Substitutions in a minibinder against a putative pterin-4-alpha-carbinolamine dehydratase

An exposed leucine, set on a helix among smaller and acidic residues, marked the site on the target, a putative bacterial pterin-4-alpha-carbinolamine dehydratase.

Target sequence: MPALDPAEAGELALQVPLWTLAEGGKRIRREFTFRNFADALSFVNRVGELAEAEDHHPEIRFGWGHAEIELWTHKIGGLHENDFILAAKIDQL

Starting 90-residue minibinder: SRRVMQLYRRALRILSDIAKDNPELAELAMEIVILLVQLVWAGRAGTGEEPKYVAELKKKIAEGIRRNPGLKKEFDEVERMTDEMAEEMQ

Here is the predicted structure of the unmutated complex.
């Protein structure tokens, strides 16, 4: 599976406006904020359930009042359409 | 804006062709796409950050020309589209 070319990545990135292109365009990333640690943990668990259901797993970093979700496809070392699909689903949680 | 998106998509096509034909510039082409996305969103959100992204775009475009002077025409076209996008957002 080839990685997305610049035109494909650009078009998909516009559809998930709260996600930023990171790592030289090889990853997408979004930070979420919460009132406290419990709400952040609850969100992370919901993301984890979605990731297991989709068999596509983000990198997650979180703490008191925040979570950072990062998506990329390890097999190709870059972005694939599935990363943007999961990003859009995470936005719906 | 329709005009901004027309310019954006044309720039993306040029950058995609550059990356395909010149793999050594593929990372630079993607960096320019990232900045173009940021410019579009800055315009839509009204953050006033457009000049920052335009300045960074010009730096990356100049780097592209330096690394491959044979692509000057292509990179100049991307710069022209960047300038026109920023002008449309004012």

This leucine, target L14, lay against binder M5 and Y8 on helix 1 and V40 and W41 on helix 2. The same target helix presented P6, A7, G10, E11 and A13, flanked by loop residues D5, P17, G24 and G25 and a strand bearing T20 and L21. Structures and outcomes were computed rather than measured, with each effect drawn from a comparison of predicted complexes. Every substitution was made in the working design, meaning the best binder up to that point.

1. The model suggested that Y8->F left affinity about where it was. On binder helix 1, Y8 had rested against target G10 and L14 and hydrogen-bonded to the G10 backbone. Phenylalanine kept the packing without the bond, and binder V37 gained contact with G10. The hydroxyl therefore appeared dispensable, but the starting sequence remained the working design.

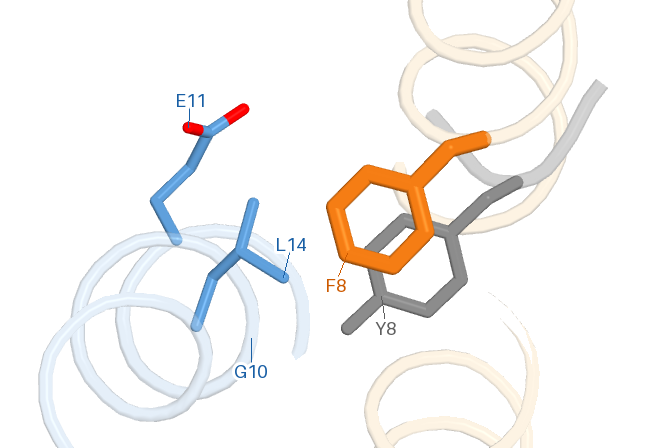
Y8->F is shown with the old side chain in gray, the new one in orange and target G10, E11 and L14 in blue. Only one of the repeated predictions is pictured each time, with dashes for its possible hydrogen bonds; a bond that most other predictions lack is treated as absent in the text.

2. Applied together, Y8->N, V33->L, V37->Y and W41->M were predicted to disfavor binding strongly. The original residues had covered target P6, G10, A13, L14 and P17, whereas the variant could not be placed reliably. Losing the ring at position 8 or crowding target A13 with tyrosine may have contributed, but neither effect was isolated. The set was discarded.

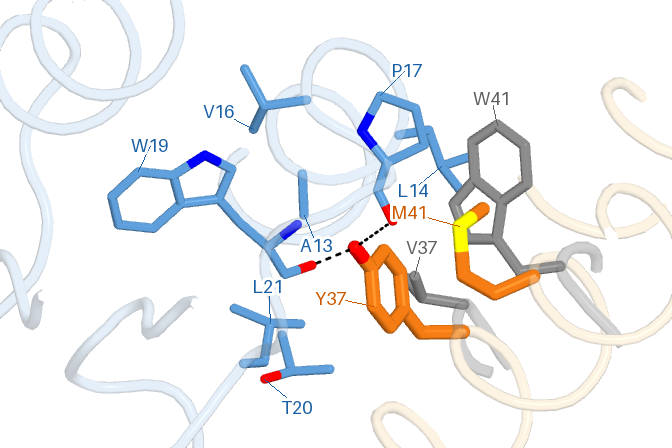
V37->Y and W41->M are shown near target A13, L14, P17 and L21.

3. In the L12->M, I34->T variant, the binder's modelled hold was much weaker. Binder L12 on helix 1 had lain over target A7 and G10, and I34 on helix 2 against target L21. No dependable arrangement emerged to show whether the flexible methionine or the smaller, more polar threonine was responsible. Neither was kept.

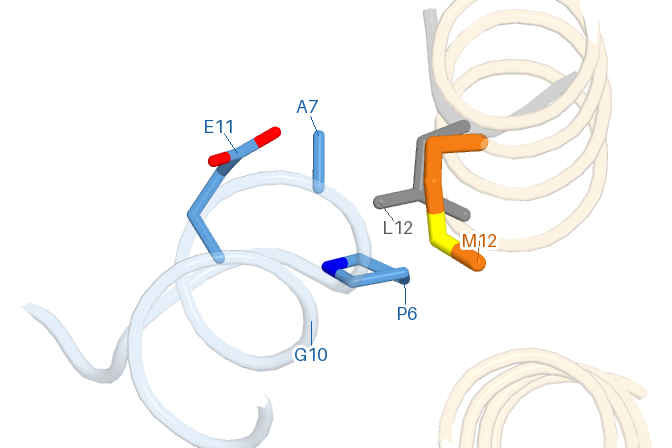
L12->M is shown with target P6, A7, G10 and E11.

4. Relative to the working design, W41->Q greatly favored predicted complex formation. The tryptophan on binder helix 2 had pressed against target L14 and P17, while glutamine only grazed these and A13. Elsewhere, binder S16 gained a hydrogen bond to the target A7 backbone. Removing the bulky indole may have let the binder settle more favorably along the site. This variant became the working design.

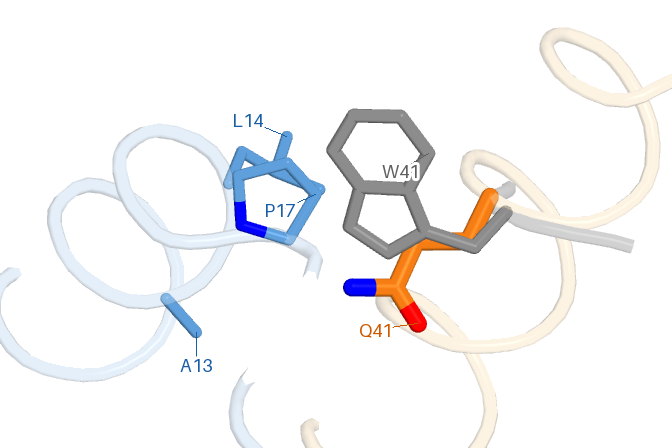
W41->Q is shown with target A13, L14 and P17.

5. The model suggested that Y8->M, V33->S, I34->H and R44->V left affinity far lower than before. Binder Y8 had covered target G10 and L14, V33 had met P6, I34 had met L21 and G24, and R44 had brushed L14. The variant's position was uncertain, perhaps because it lacked both the ring at position 8 and two nonpolar side chains on helix 2. It was set aside.

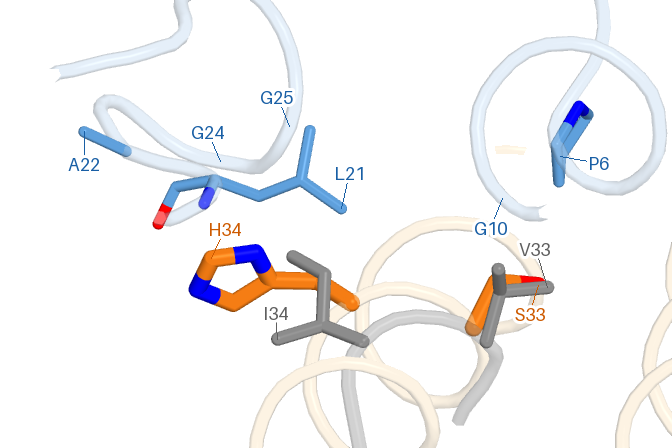
I34->H and V33->S are shown near target P6, G10, L21 and G24.

6. Applied to the working design, Q41->N with R44->A was predicted to disfavor binding. The shorter amide of N41 contacted target P17 and hydrogen-bonded to its backbone, while A44 gave up a glancing contact with target L14. Binder S16 switched its hydrogen bond from the target A7 backbone to D5. The new bond at P17 evidently did not offset the other changes, and the pair was dropped.

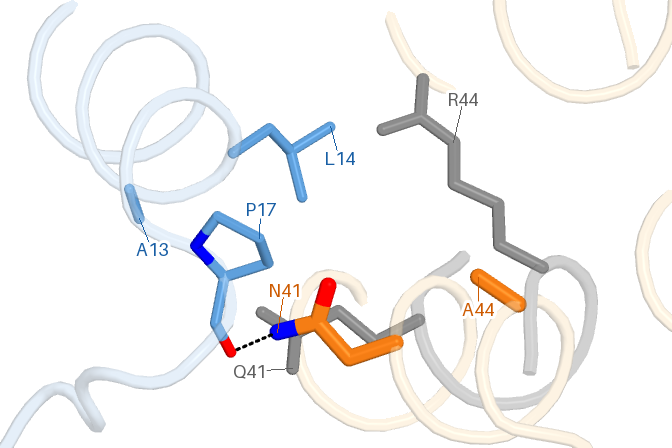
Q41->N and R44->A are shown with target A13, L14 and P17.

7. In the M30->F, V37->S variant, the computed hold on the target was much weaker. On binder helix 2, M30 had spanned target P6, L21 and G25, whereas phenylalanine lay against D5, P6 and A9. Serine retained the valine's contact with target A13, but binder S16 lost its bond to target A7. A rigid ring may have fitted poorly, or a hydroxyl may have been a poor partner for the A13 methyl group. The working design was retained.

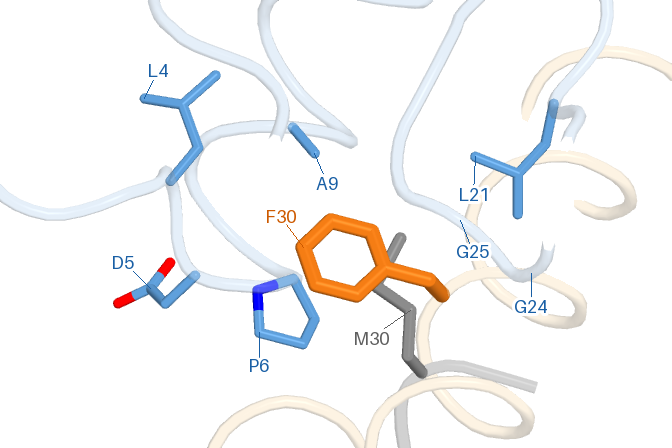
M30->F is shown among target D5, P6, A9, L21 and G25.

8. Relative to the working design, Q41->K with E56->A seemed in the model to favor complex formation. Lysine lay against target P17 and hydrogen-bonded to the backbones of P17 and W19, whose carbonyl oxygens are natural partners for its amino group. Binder position 56, on helix 3, made no lasting target contact before or after. Lysine was thus the likelier cause, though it was not tested alone. Both substitutions were carried forward.

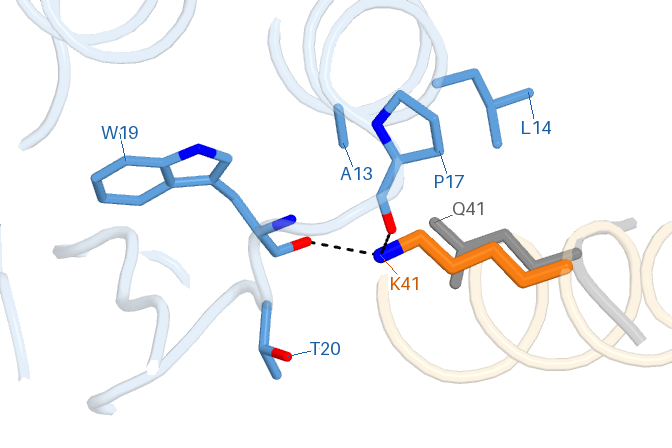
Q41->K is shown with target A13, L14, P17, W19 and T20.

9. The model suggested that M5->E, R9->I, M30->I and R44->Y left affinity far lower. Binder E5 put a charge against nonpolar target L14, and I9 turned to L14, forfeiting the arginine's salt bridge with target E11. I30 kept only target P6, while Y44 reached P17. Contacts also shifted at binder L12 and V37, and V40 left target L14, suggesting a broad change in fit. None of the set was kept.

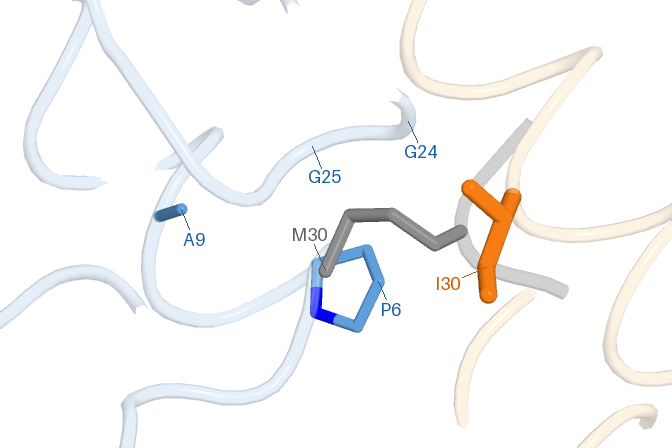
M30->I is shown with target P6, A9, G24 and G25.

10. Applied together, L12->Y, V37->A, V40->Y and R44->W were expected to disfavor binding strongly. Binder L12 had met target A7 and G10, V37 had met A13, and V40 and, faintly, R44 had met L14. No reliable complex was obtained. Three added aromatic side chains may have been too bulky to lie against the target helix, and the design was discarded.

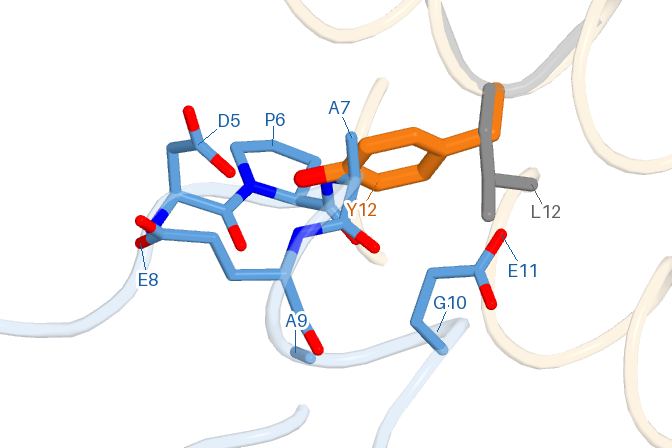
L12->Y is shown near target A7, G10 and E11, with the variant laid onto the earlier design's pose.

11. In the R9->K variant, the binder's predicted hold was essentially unchanged. Lysine preserved the positive charge on helix 1 but only skimmed target E11, where arginine had made close contact and a salt bridge. That bridge apparently added little, as is common for charge pairs exposed to water. The working design kept R9.

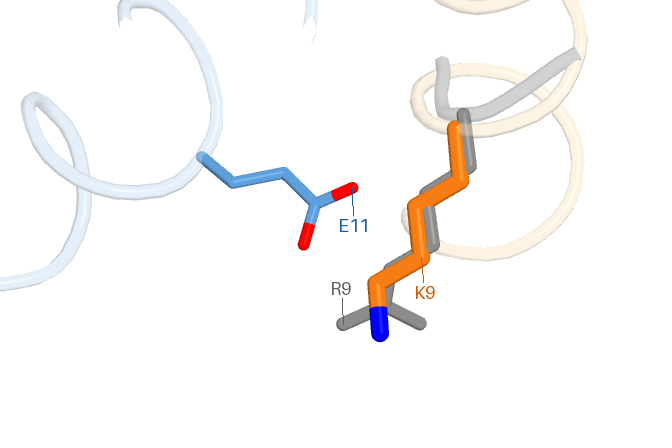
R9->K is shown beside target E11.

12. Relative to the working design, R9->H, L12->Y, S16->V and V37->Y strongly disfavored modelled complex formation. These replaced the binder's partners for target E11, A7, G10 and A13, including the serine hydroxyl bonded to the A7 backbone. The variant had no trustworthy placement. Both tyrosines had appeared in earlier unfavorable sets, which was consistent with crowding but did not prove it. Nothing was carried forward.

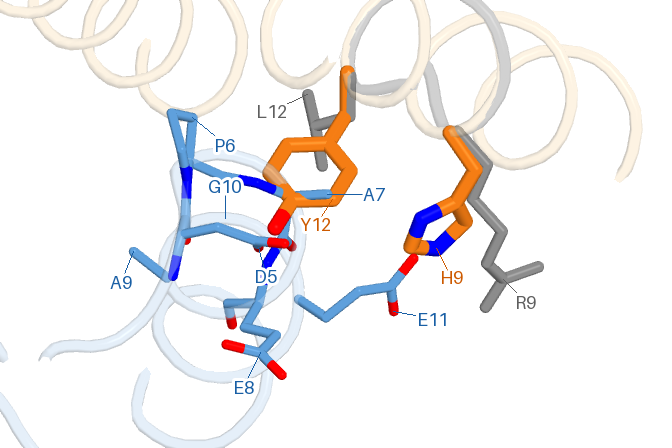
L12->Y and R9->H are shown near target A7, G10 and E11, with the variant laid onto the earlier design's pose.

13. The model suggested that Y8->F, M30->I, I34->N and K41->Q left affinity higher than before. Binder F8 covered target G10, E11 and L14, and I30 fitted among target P6, L21, G24 and G25. N34 stayed against target L21 and hydrogen-bonded to its backbone, which an isoleucine side chain cannot do. Q41 kept contact with target P17 without the lysine's hydrogen bonds. Elsewhere, binder R13 gained a salt bridge to target D5, S16 settled against target P6 and A7, and V33 left P6. Since F8 alone had been neutral and I30 had belonged to an unfavorable set, the gain may have depended on N34 or on the combination. All four entered the working design.

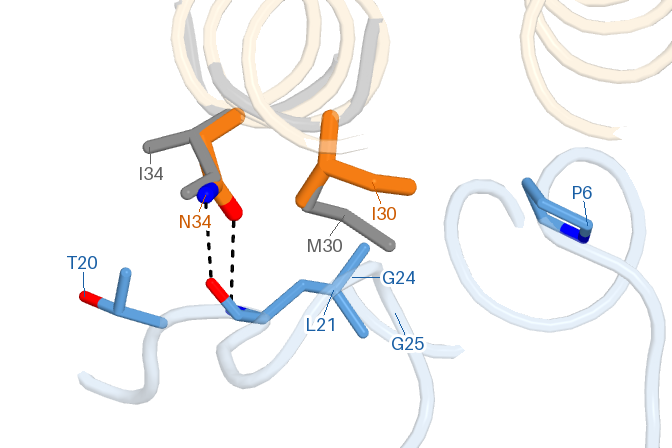
M30->I and I34->N are shown with target P6, T20, L21, G24 and G25, with the old binder laid onto the new pose.

14. Applied to the working design, F8->L, R13->Q, K20->E and Q41->N were predicted to disfavor binding strongly. Binder R13 and K20, on helix 1, had both formed salt bridges with target D5. Both bridges disappeared, and E20 brought a like charge to that region. L8 retained only target L14, and although N41 still met target P17, binder Q38 lost its hydrogen bond to that backbone. Poorer charge pairing and reduced packing were both plausible causes, and the set was dropped.

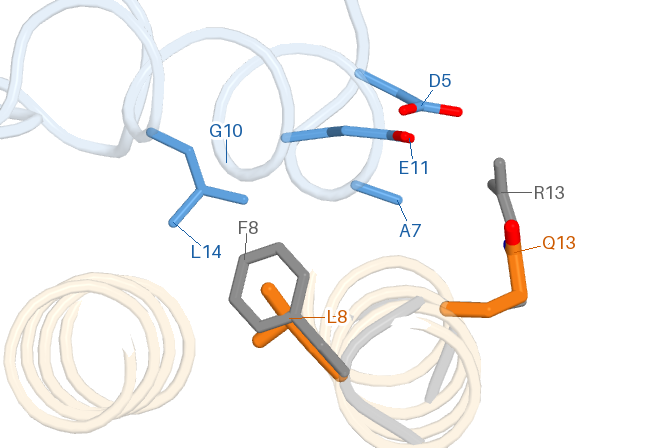
F8->L and R13->Q are shown with target D5, A7, G10, E11 and L14.

15. In the variant carrying L12->R, R13->D, S16->N and I30->L, the computed hold was much weaker. Its position on the target was unresolved, so only the old contacts offered clues. Arginine put a charge where leucine had covered target A7, G10 and E11, and aspartate may have repelled target D5. The other two substitutions reshaped side chains beside target P6. The working design stood.

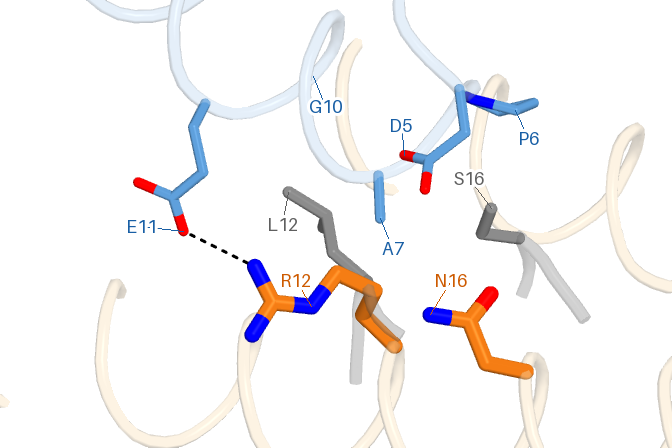
L12->R and S16->N are shown with target D5, P6, A7, G10 and E11.

16. Relative to the working design, I30->M, N34->W, R66->K and E87->K greatly disfavored predicted complex formation. W34 spread over target A13, T20, L21, I28 and F84 but lacked the backbone bond to L21, and M30 met only target P6 and A9. Binder F8 lost target E11 and S16 lost P6 and A7, suggesting that the indole may have displaced helix 1. Binder positions 66 and 87, on helices 3 and 4, stayed out of steady contact. The variant was not kept.

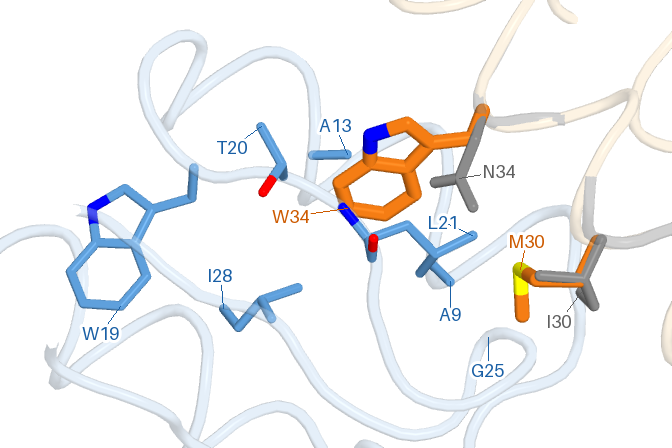
I30->M and N34->W are shown near target A9, A13, T20, L21 and I28, with the old binder laid onto the new pose.

17. The model suggested that K20->R left affinity about where it was. Binder K20 had formed a salt bridge with target D5, whereas arginine made no persistent contact. The bridge seemed dispensable, possibly because binder R13 also paired with D5. K20 was retained.

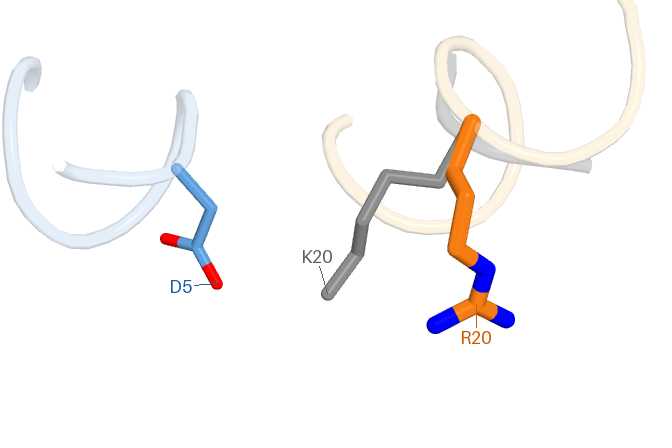
K20->R is shown with target D5.

Design 13 was the best overall and was predicted to bind far better than the start. It carried Y8->F, M30->I, I34->N, W41->Q and E56->A.

Final sequence: SRRVMQLFRRALRILSDIAKDNPELAELAIEIVNLLVQLVQAGRAGTGEEPKYVAALKKKIAEGIRRNPGLKKEFDEVERMTDEMAEEMQ

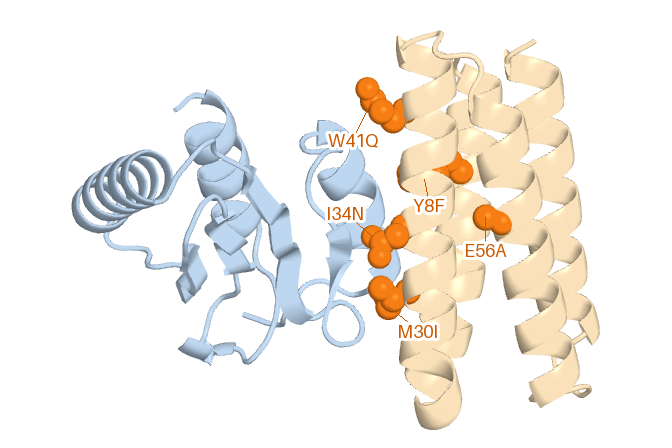
The whole final complex is shown with the target in pale blue, the binder in pale orange and the side chains that differ from the start as orange spheres.

The predictions favored a binder that laid helices 1 and 2 closely against the target helix. Binder M5, V37, V40, R44 and an aromatic ring at position 8 surrounded target L14, while binder L12 and the small S16 covered the stretch from target P6 to E11. An aliphatic residue at binder position 30 sat between target P6 and the glycine loop, and the amides of N34 and Q38 bonded to the target backbone at L21 and P17. Position 41 favored a long polar side chain, glutamine or lysine, and W41->Q was the only gain traced to a single substitution. Basic residues at binder positions 9, 13 and 20 complemented target E11 and D5, although the individual bridges from 9 and 20 were dispensable when the charge was kept.

The predictions disfavored tryptophan at binder position 41. They also disfavored designs that placed aromatic bulk at 12, 30, 34 or 37, removed the ring at 8, or stripped positive charge from helix 1, though these warnings were less certain because each rested on substitutions made in combination.